Designing a minibinder for a Paenibacillaceae metal-binding protein

The target was the mycothiol-dependent maleylpyruvate isomerase metal-binding domain-containing protein from Paenibacillaceae.

Target sequence: MVTIAEVSQDLERFTIFISNLIPYSDDVLCTPIVGTWSIRDIISHIMGWDKNFSKTLNQVINNEEVKLEEHHDVQAFNEASVAFGRKMKLQDLLQEAISQRKQLTVKLNMVSESAFVRQFHNSAYTLETFLQEMFINHDKYHEEQIRKYLQTVR

Starting 69-residue minibinder: SVAELFEEARELLRRARDKLVESDDEDDEIAADPDFFDTLTQAFRFASSKINEAAFRELIAYLERLLAE

Computed backbone of the complex, before any changes:
Amino acid sequence: MVTIAEVSQDLERFTIFISNLIPYSDDVLCTPIVGTWSIRDIISHIMGWDKNFSKTLNQVINNEEVKLEEHHDVQAFNEASVAFGRKMKLQDLLQEAISQRKQLTVKLNMVSESAFVRQFHNSAYTLETFLQEMFINHDKYHEEQIRKYLQTVR
Amino acid sequence: SVAELFEEARELLRRARDKLVESDDEDDEIAADPDFFDTLTQAFRFASSKINEAAFRELIAYLERLLAE
Repeated sequence: MVTIAEVSQDLERFTIFISNLIPYSDDVLCTPIVGTWSIRDIISHIMGWDKNFSKTLNQVINNEEVKLEEHHDVQAFNEASVAFGRKMKLQDLLQEAISQRKQLTVKLNMVSESAFVRQFHNSAYTLETFLQEMFINHDKYHEEQIRKYLQTVR
Repeated sequence: SVAELFEEARELLRRARDKLVESDDEDDEIAADPDFFDTLTQAFRFASSKINEAAFRELIAYLERLLAE
């Protein structure tokens, strides 16, 4: 059985990944690597979804009716997240992304183990499987994109 | 069952993710689209949130075609 602690640790590992990006130059972190998106854009994109889900976790913690925000236009949501990050100083963005992920895991650790593994929002998900697919596996996808590019820089 | 479709779609998404990351073809419009994997993930989220068998079957069929290419 996968525990809250194990999932929290997996989510937290992304903050270490971001920390490892800090020494790279602005040119490296701002060069487009997937279409028009650079590494800093990918970080902004992930941070956007972290901030969005932090609101959902507040509902779970407070025993409120959980409302998953519907983003029928994923491209518009992602573009807004990227645009937001582009207004930040690069190193401030990296630190904010770390902070937002840590805040998310703090909130996750306030959820009971029973709430973690039962049906989430009357859907096919548990909170566990939602976090696995929408966050942990999504992180891994982008981490591999970034690693593949960084190998070509050196 | 919906549970079986859910797990099948998860498996196919993982395989599609790996295929997309491994692509080196710069002319591949799918690999160059930064939103493409998110679109697949959101389709999976939609089918899962609505417990929609037809949406799962549609996504599974699409992913199988993608992986066959």

All structures and outcomes below were computed, and none was confirmed by experiment.

The first variant carried T41V/Q42K, and the modelled interface deteriorated sharply. In the binder's second helix, T41 had rested against the target's M134 and Q42 against its V74. With a hydroxyl removed at one position and a positive charge added at the other, the binder could no longer be placed reliably. Either mutation could have been responsible, and the starting design remained the baseline.

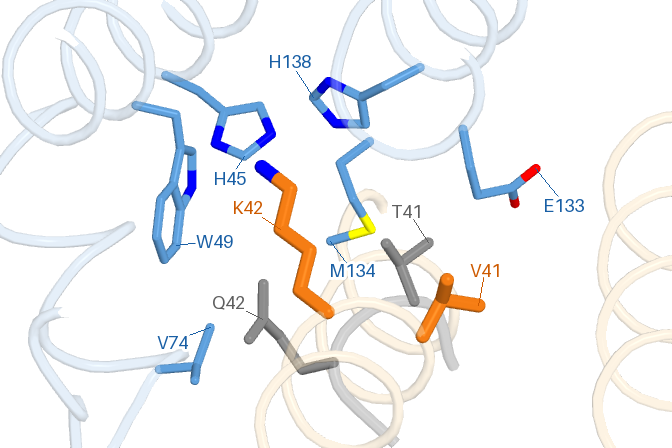
T41V/Q42K near the target's V74, M134 and H138, with old side chains in gray, new ones in orange and target residues in blue. Dashes in these pictures mark polar contacts in a single prediction; some don't hold up in repeat predictions, and the text doesn't count them.

With F37Y, also in the second helix, the binder was predicted to bind more tightly. The phenylalanine had lain against the target's H138 and Y141, and tyrosine kept the same partners. Its hydroxyl may suit these rings, which both have polar groups of their own, but no new hydrogen bond appeared to explain the gain. Y37 joined the baseline.

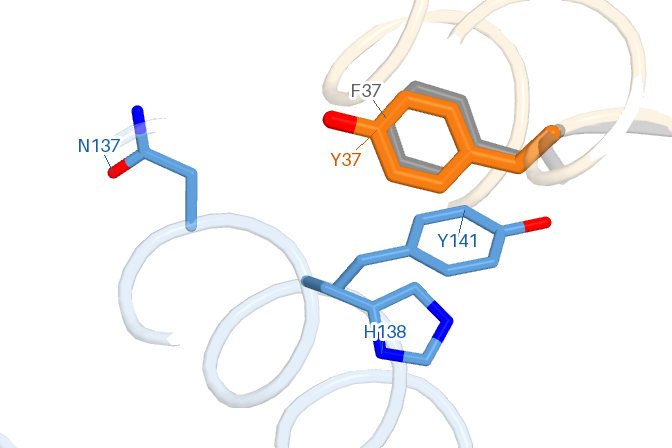
F37Y beside the target's N137, H138 and Y141.

The pair P34K/D38N made the modelled interface much worse and was discarded. The binder's P34, in the loop before the second helix, had sat against the target's V34 and W37, while its D38 had hydrogen-bonded to the target's H45, N78 and H138. The variant had no dependable binding position. Lysine lacks proline's rigid, nonpolar ring, and asparagine turns one of aspartate's hydrogen-bond acceptors into a donor, so either swap could plausibly have unsettled this patch.

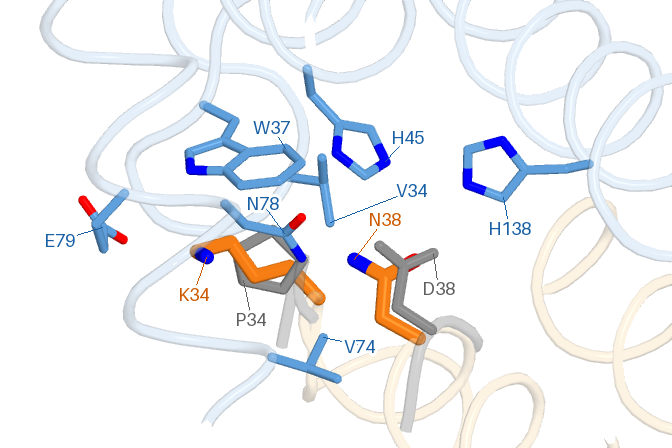
P34K/D38N laid onto the baseline's pose, near the target's V34, W37, H45, N78 and H138.

Next came L20D, which was predicted to bind far more weakly. L20, in the binder's first helix, had leaned on the target's Y141, and with aspartate there the prediction no longer settled on a convincing complex. A short, charged side chain is probably a poor substitute for leucine against an aromatic ring, and it may also have destabilized the binder itself. The baseline kept L20.

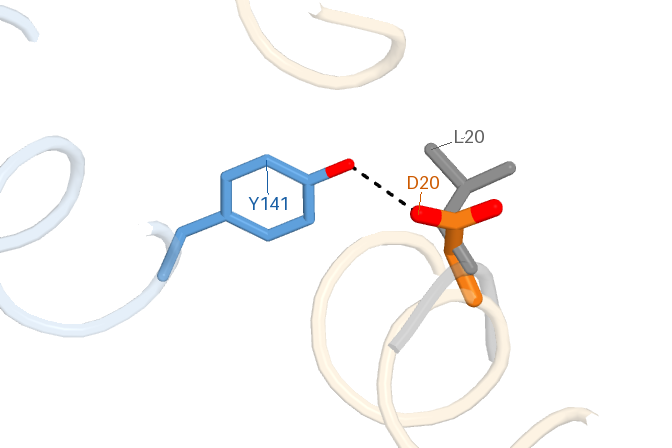
L20D next to the target's Y141.

R45H improved the modelled interface. From the binder's second helix, arginine had hydrogen-bonded to the backbone of the target's E69 and touched its F130 and M134. Histidine kept the M134 contact, settled against the target's L68 and Y125, and made a hydrogen bond to that tyrosine. A compact ring with polar nitrogens seems to suit this largely hydrophobic patch better than a long, charged chain. H45 was carried forward.

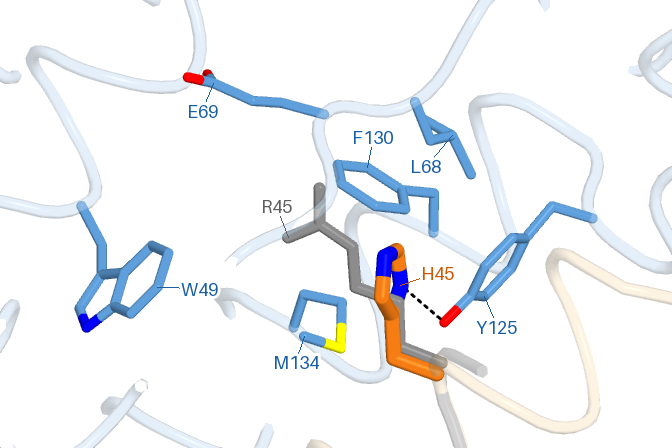
R45H among the target's L68, E69, Y125, F130 and M134.

After D33I, the modelled interface deteriorated badly. The binder's D33 had only grazed the target's V34, yet the variant could not be positioned with any certainty. So faint a contact does not explain the loss. An aspartate just ahead of a helix often helps to cap it, and isoleucine may have removed that kind of internal support. The mutation was dropped.

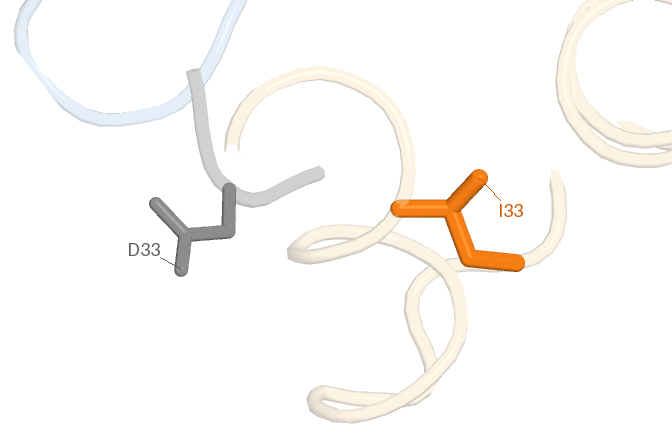
D33I laid onto the baseline's pose, with no target residue close enough to be drawn.

The R17A/S48A variant was predicted to bind more tightly. In the binder's first helix, R17 had touched the target's N137 and Y141, and alanine kept only Y141. In the second helix, A48 preserved both serine's backbone hydrogen bond to the target's A124 and its contact with Y125. Elsewhere, the binder's V21 reached the target's Q145, D38 met the target's V74 and D24 regained a salt bridge to the target's K148, while R10 left the target's T129. Small, helix-favoring residues may have let the binder seat better, though neither mutation can be credited alone. Both entered the baseline.

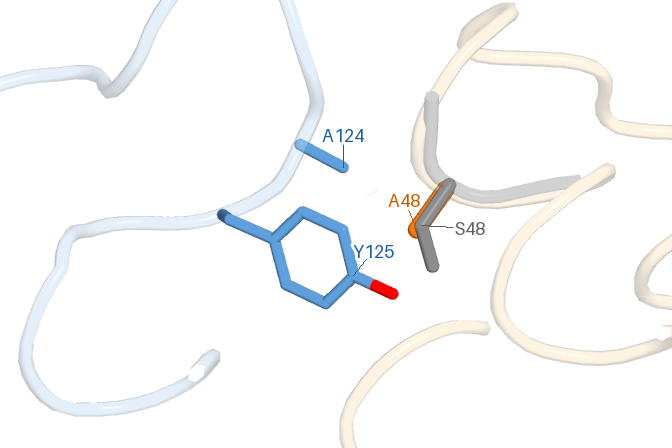
S48A beside the target's A124 and Y125.

Changing the same first-helix position again, with A17N, caused a large deterioration in the modelled interface. Asparagine hardly reached the target's Y141. The binder also lost contacts from V21 to the target's Q145 and from D35 to its Q75, along with the backbone hydrogen bond between A32 and the target's G35. Size alone is an unlikely cause, since the larger arginine had been accommodated. Asparagine's polar group close to the backbone and its poor helix propensity are likelier reasons. A17 stayed.

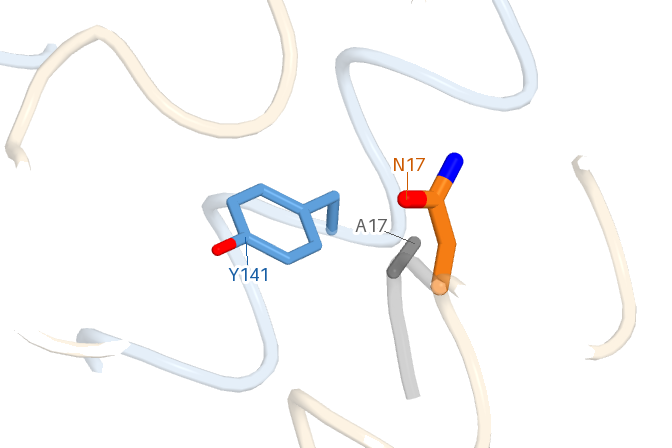
A17N facing the target's Y141.

With T39L/F44I, both in the second helix, predicted binding became much weaker. L39 gained a contact with the target's V74, where threonine had had no consistent partner. But F44 had spanned the target's Y125, E133 and M134, and isoleucine merely brushed Y125. The binder's H45 also lost its hydrogen bond to that tyrosine, and L20 came away from the target's Y141. Removing the broad aromatic ring is the more obvious suspect, although the pair was not separated. Neither mutation was kept.

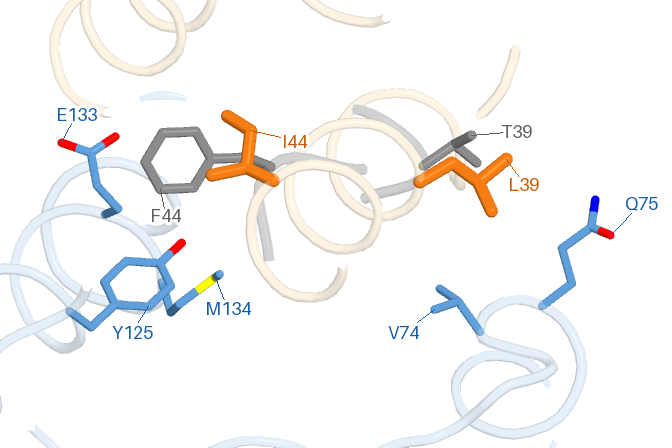
T39L/F44I with the target's V74, Y125, E133 and M134.

I51S left the modelled interface essentially unchanged. In the loop after the binder's second helix, serine touched the target's S123 just as isoleucine had. The binder's A48 added a backbone hydrogen bond to S123 and its S49 met the target's L68 and Y125, while D38 lost touch with the target's V74. This position apparently did not need a large hydrophobic group, but with no clear gain the baseline retained I51.

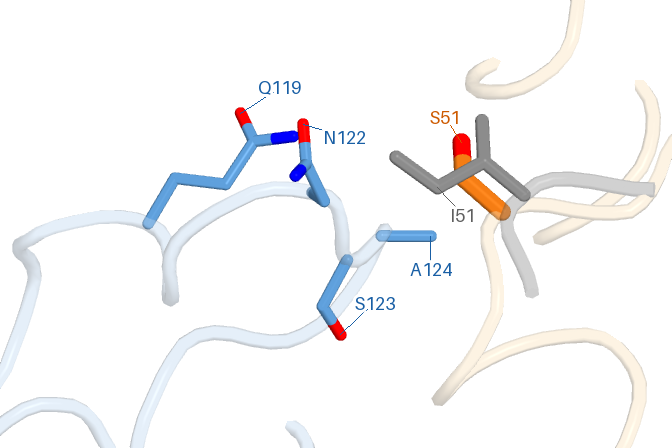
I51S near the target's N122, S123 and A124.

The R14Y variant was predicted to bind far more weakly. R14, in the binder's first helix, had made no lasting contact with the target. Tyrosine lay against the target's N137 and hydrogen-bonded to it, and the binder's L13 picked up the target's E133, while R10 lost its salt bridge to that glutamate. These changes do not readily account for so large a drop, and they show that an added hydrogen bond need not mean a better design. R14 was retained.

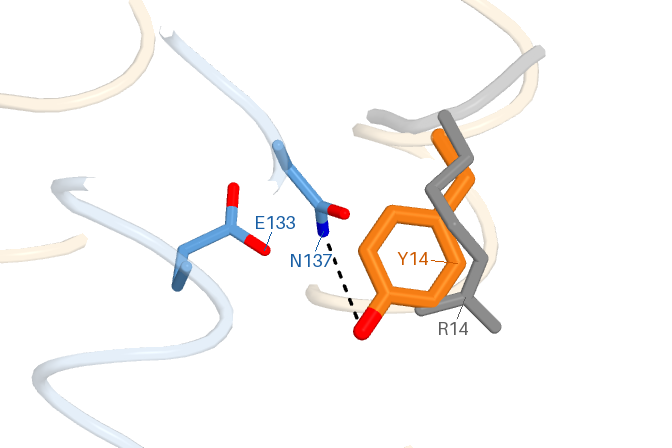
R14Y beside the target's E133 and N137.

F6Y/D24Y worsened the modelled interface. Early in the binder's first helix, F6 had covered the target's A124, Y125 and T129, and tyrosine kept A124 and Y125 but lost T129. In the loop after that helix, Y24 gave up aspartate's salt bridge to the target's K148, instead lying against K148 and the target's I33 and hydrogen-bonding to the backbone of its Y149. The binder's S23 lost its backbone hydrogen bond to K148 too. The new contacts apparently did not make up for the old, and the baseline stood.

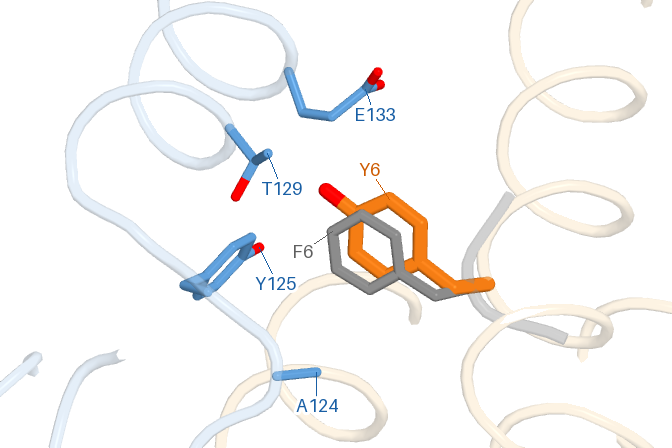
F6Y with the target's A124, Y125, T129 and E133.

With D35N, the modelled interface improved. At the start of the binder's second helix, aspartate had touched the target's Q75 and hydrogen-bonded to its N78. Asparagine kept both interactions and added a hydrogen bond to the target's E79. The likely explanation is that a negative charge near a glutamate had been replaced by a neutral amide able to donate a hydrogen bond to it. N35 became part of the baseline.

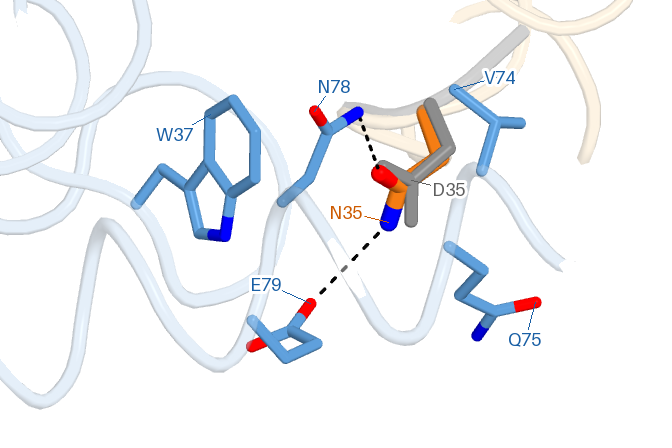
D35N near the target's Q75, N78 and E79.

The combination L13Y/Q42E was predicted to bind much more weakly. In the binder's first helix, L13 had rested on the target's E133, which tyrosine scarcely touched. In the second, E42 kept glutamine's contact with the target's V74 and added its H71. The binder's R10 reached the target's T129 and R14 formed a salt bridge with E133, but F44 lost E133, L20 lost the target's Y141, and H45 lost a hydrogen bond that it had by then formed with the target's E69 backbone. Such scattered changes suggest that the binder had shifted, whether from the added bulk or the added charge. Both mutations were set aside.

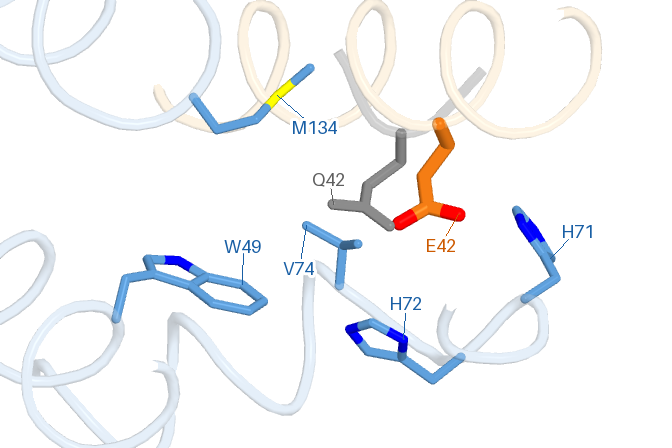
Q42E beside the target's H71, H72 and V74.

For V21T/H45F, the modelled interface deteriorated. In the binder's first helix, T21 kept valine's contacts with the target's Y141 and E144 and its backbone hydrogen bond to K148, but lost Q145. In the second helix, F45 lay among the target's L68, E70, Y125 and F130, without histidine's hydrogen bonds to Y125 and the E69 backbone. Position 45 may need polar atoms as well as a ring, though the threonine could also have contributed. The baseline did not change.

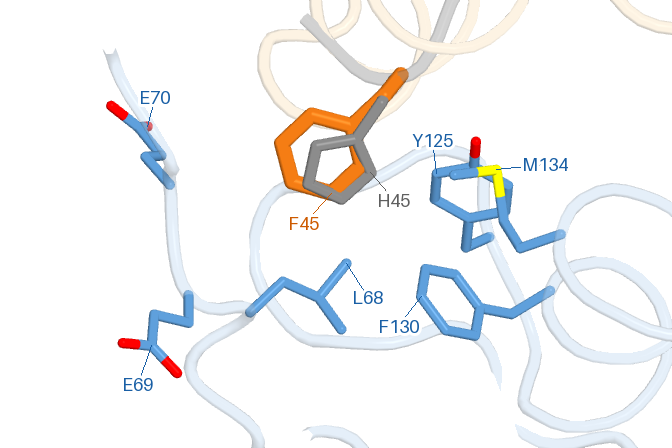
H45F among the target's L68, E69, E70, Y125 and F130.

R10K made no appreciable difference to predicted binding. Arginine, in the binder's first helix, had formed a salt bridge with the target's E133, whereas lysine simply touched that residue. The bridge therefore seemed dispensable, at least with a positive charge still nearby, which makes its loss a weak explanation for the R14Y result. The baseline kept R10.

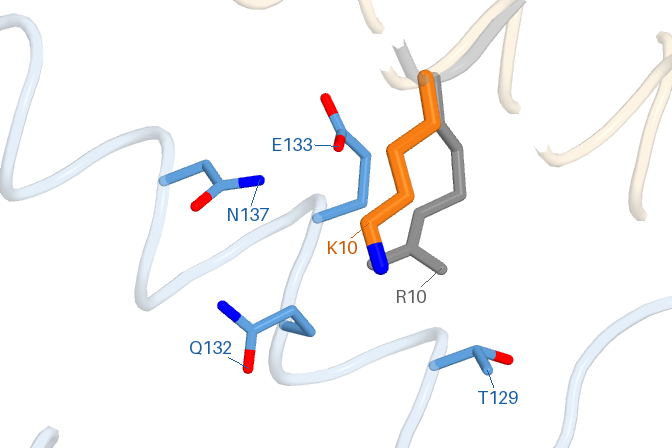
R10K near the target's T129, Q132, E133 and N137.

The best design overall carried R17A/D35N/F37Y/R45H/S48A. Its modelled interface was far better than that of the starting design and was predicted with confidence.

Final sequence: SVAELFEEARELLRRAADKLVESDDEDDEIAADPNFYDTLTQAFHFAASKINEAAFRELIAYLERLLAE

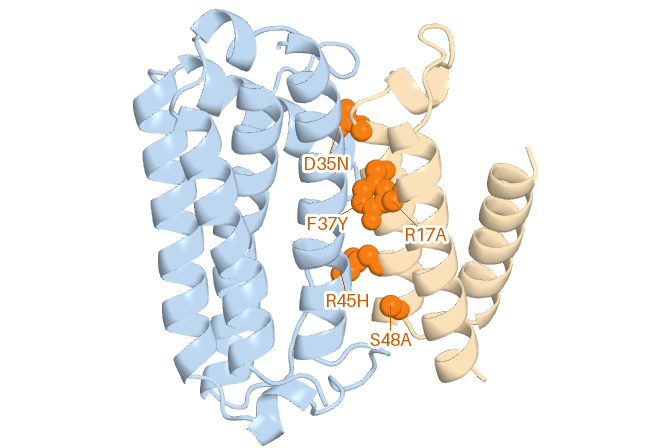
The whole final complex, with the target in pale blue, the binder in pale orange and the side chains that differ from the start as orange spheres.

Against this target, the predictions favor a binder whose second helix carries much of the interface. The clearest preferences are asparagine at binder position 35 for the target's N78 and E79, tyrosine at 37 against its H138 and Y141, and histidine at 45, combining a ring with hydrogen bonds to its Y125 and E69 backbone. From the first helix, the target's Y141 appears to want nonpolar partners, with alanine at 17 and leucine at 20. Alanine at 48 fits beside the target's Y125, though it was only tried together with A17.

The predictions also favor keeping the binder's D38 for the target's N78 and H138, P34 for its V34 and W37, F6 and F44 around its Y125, T41 and Q42 for its M134 and V74, L13 for its E133, and V21 and D24 near its K148. That evidence is less direct, because these residues were changed only in pairs. Binder positions 10 and 51 look more forgiving, accepting lysine and serine respectively. The changes to avoid are short polar side chains at 17 or 20, tyrosine at 14 and isoleucine at 33, and the last two are a reminder that residues making little contact with the target can still matter greatly to the modelled interface.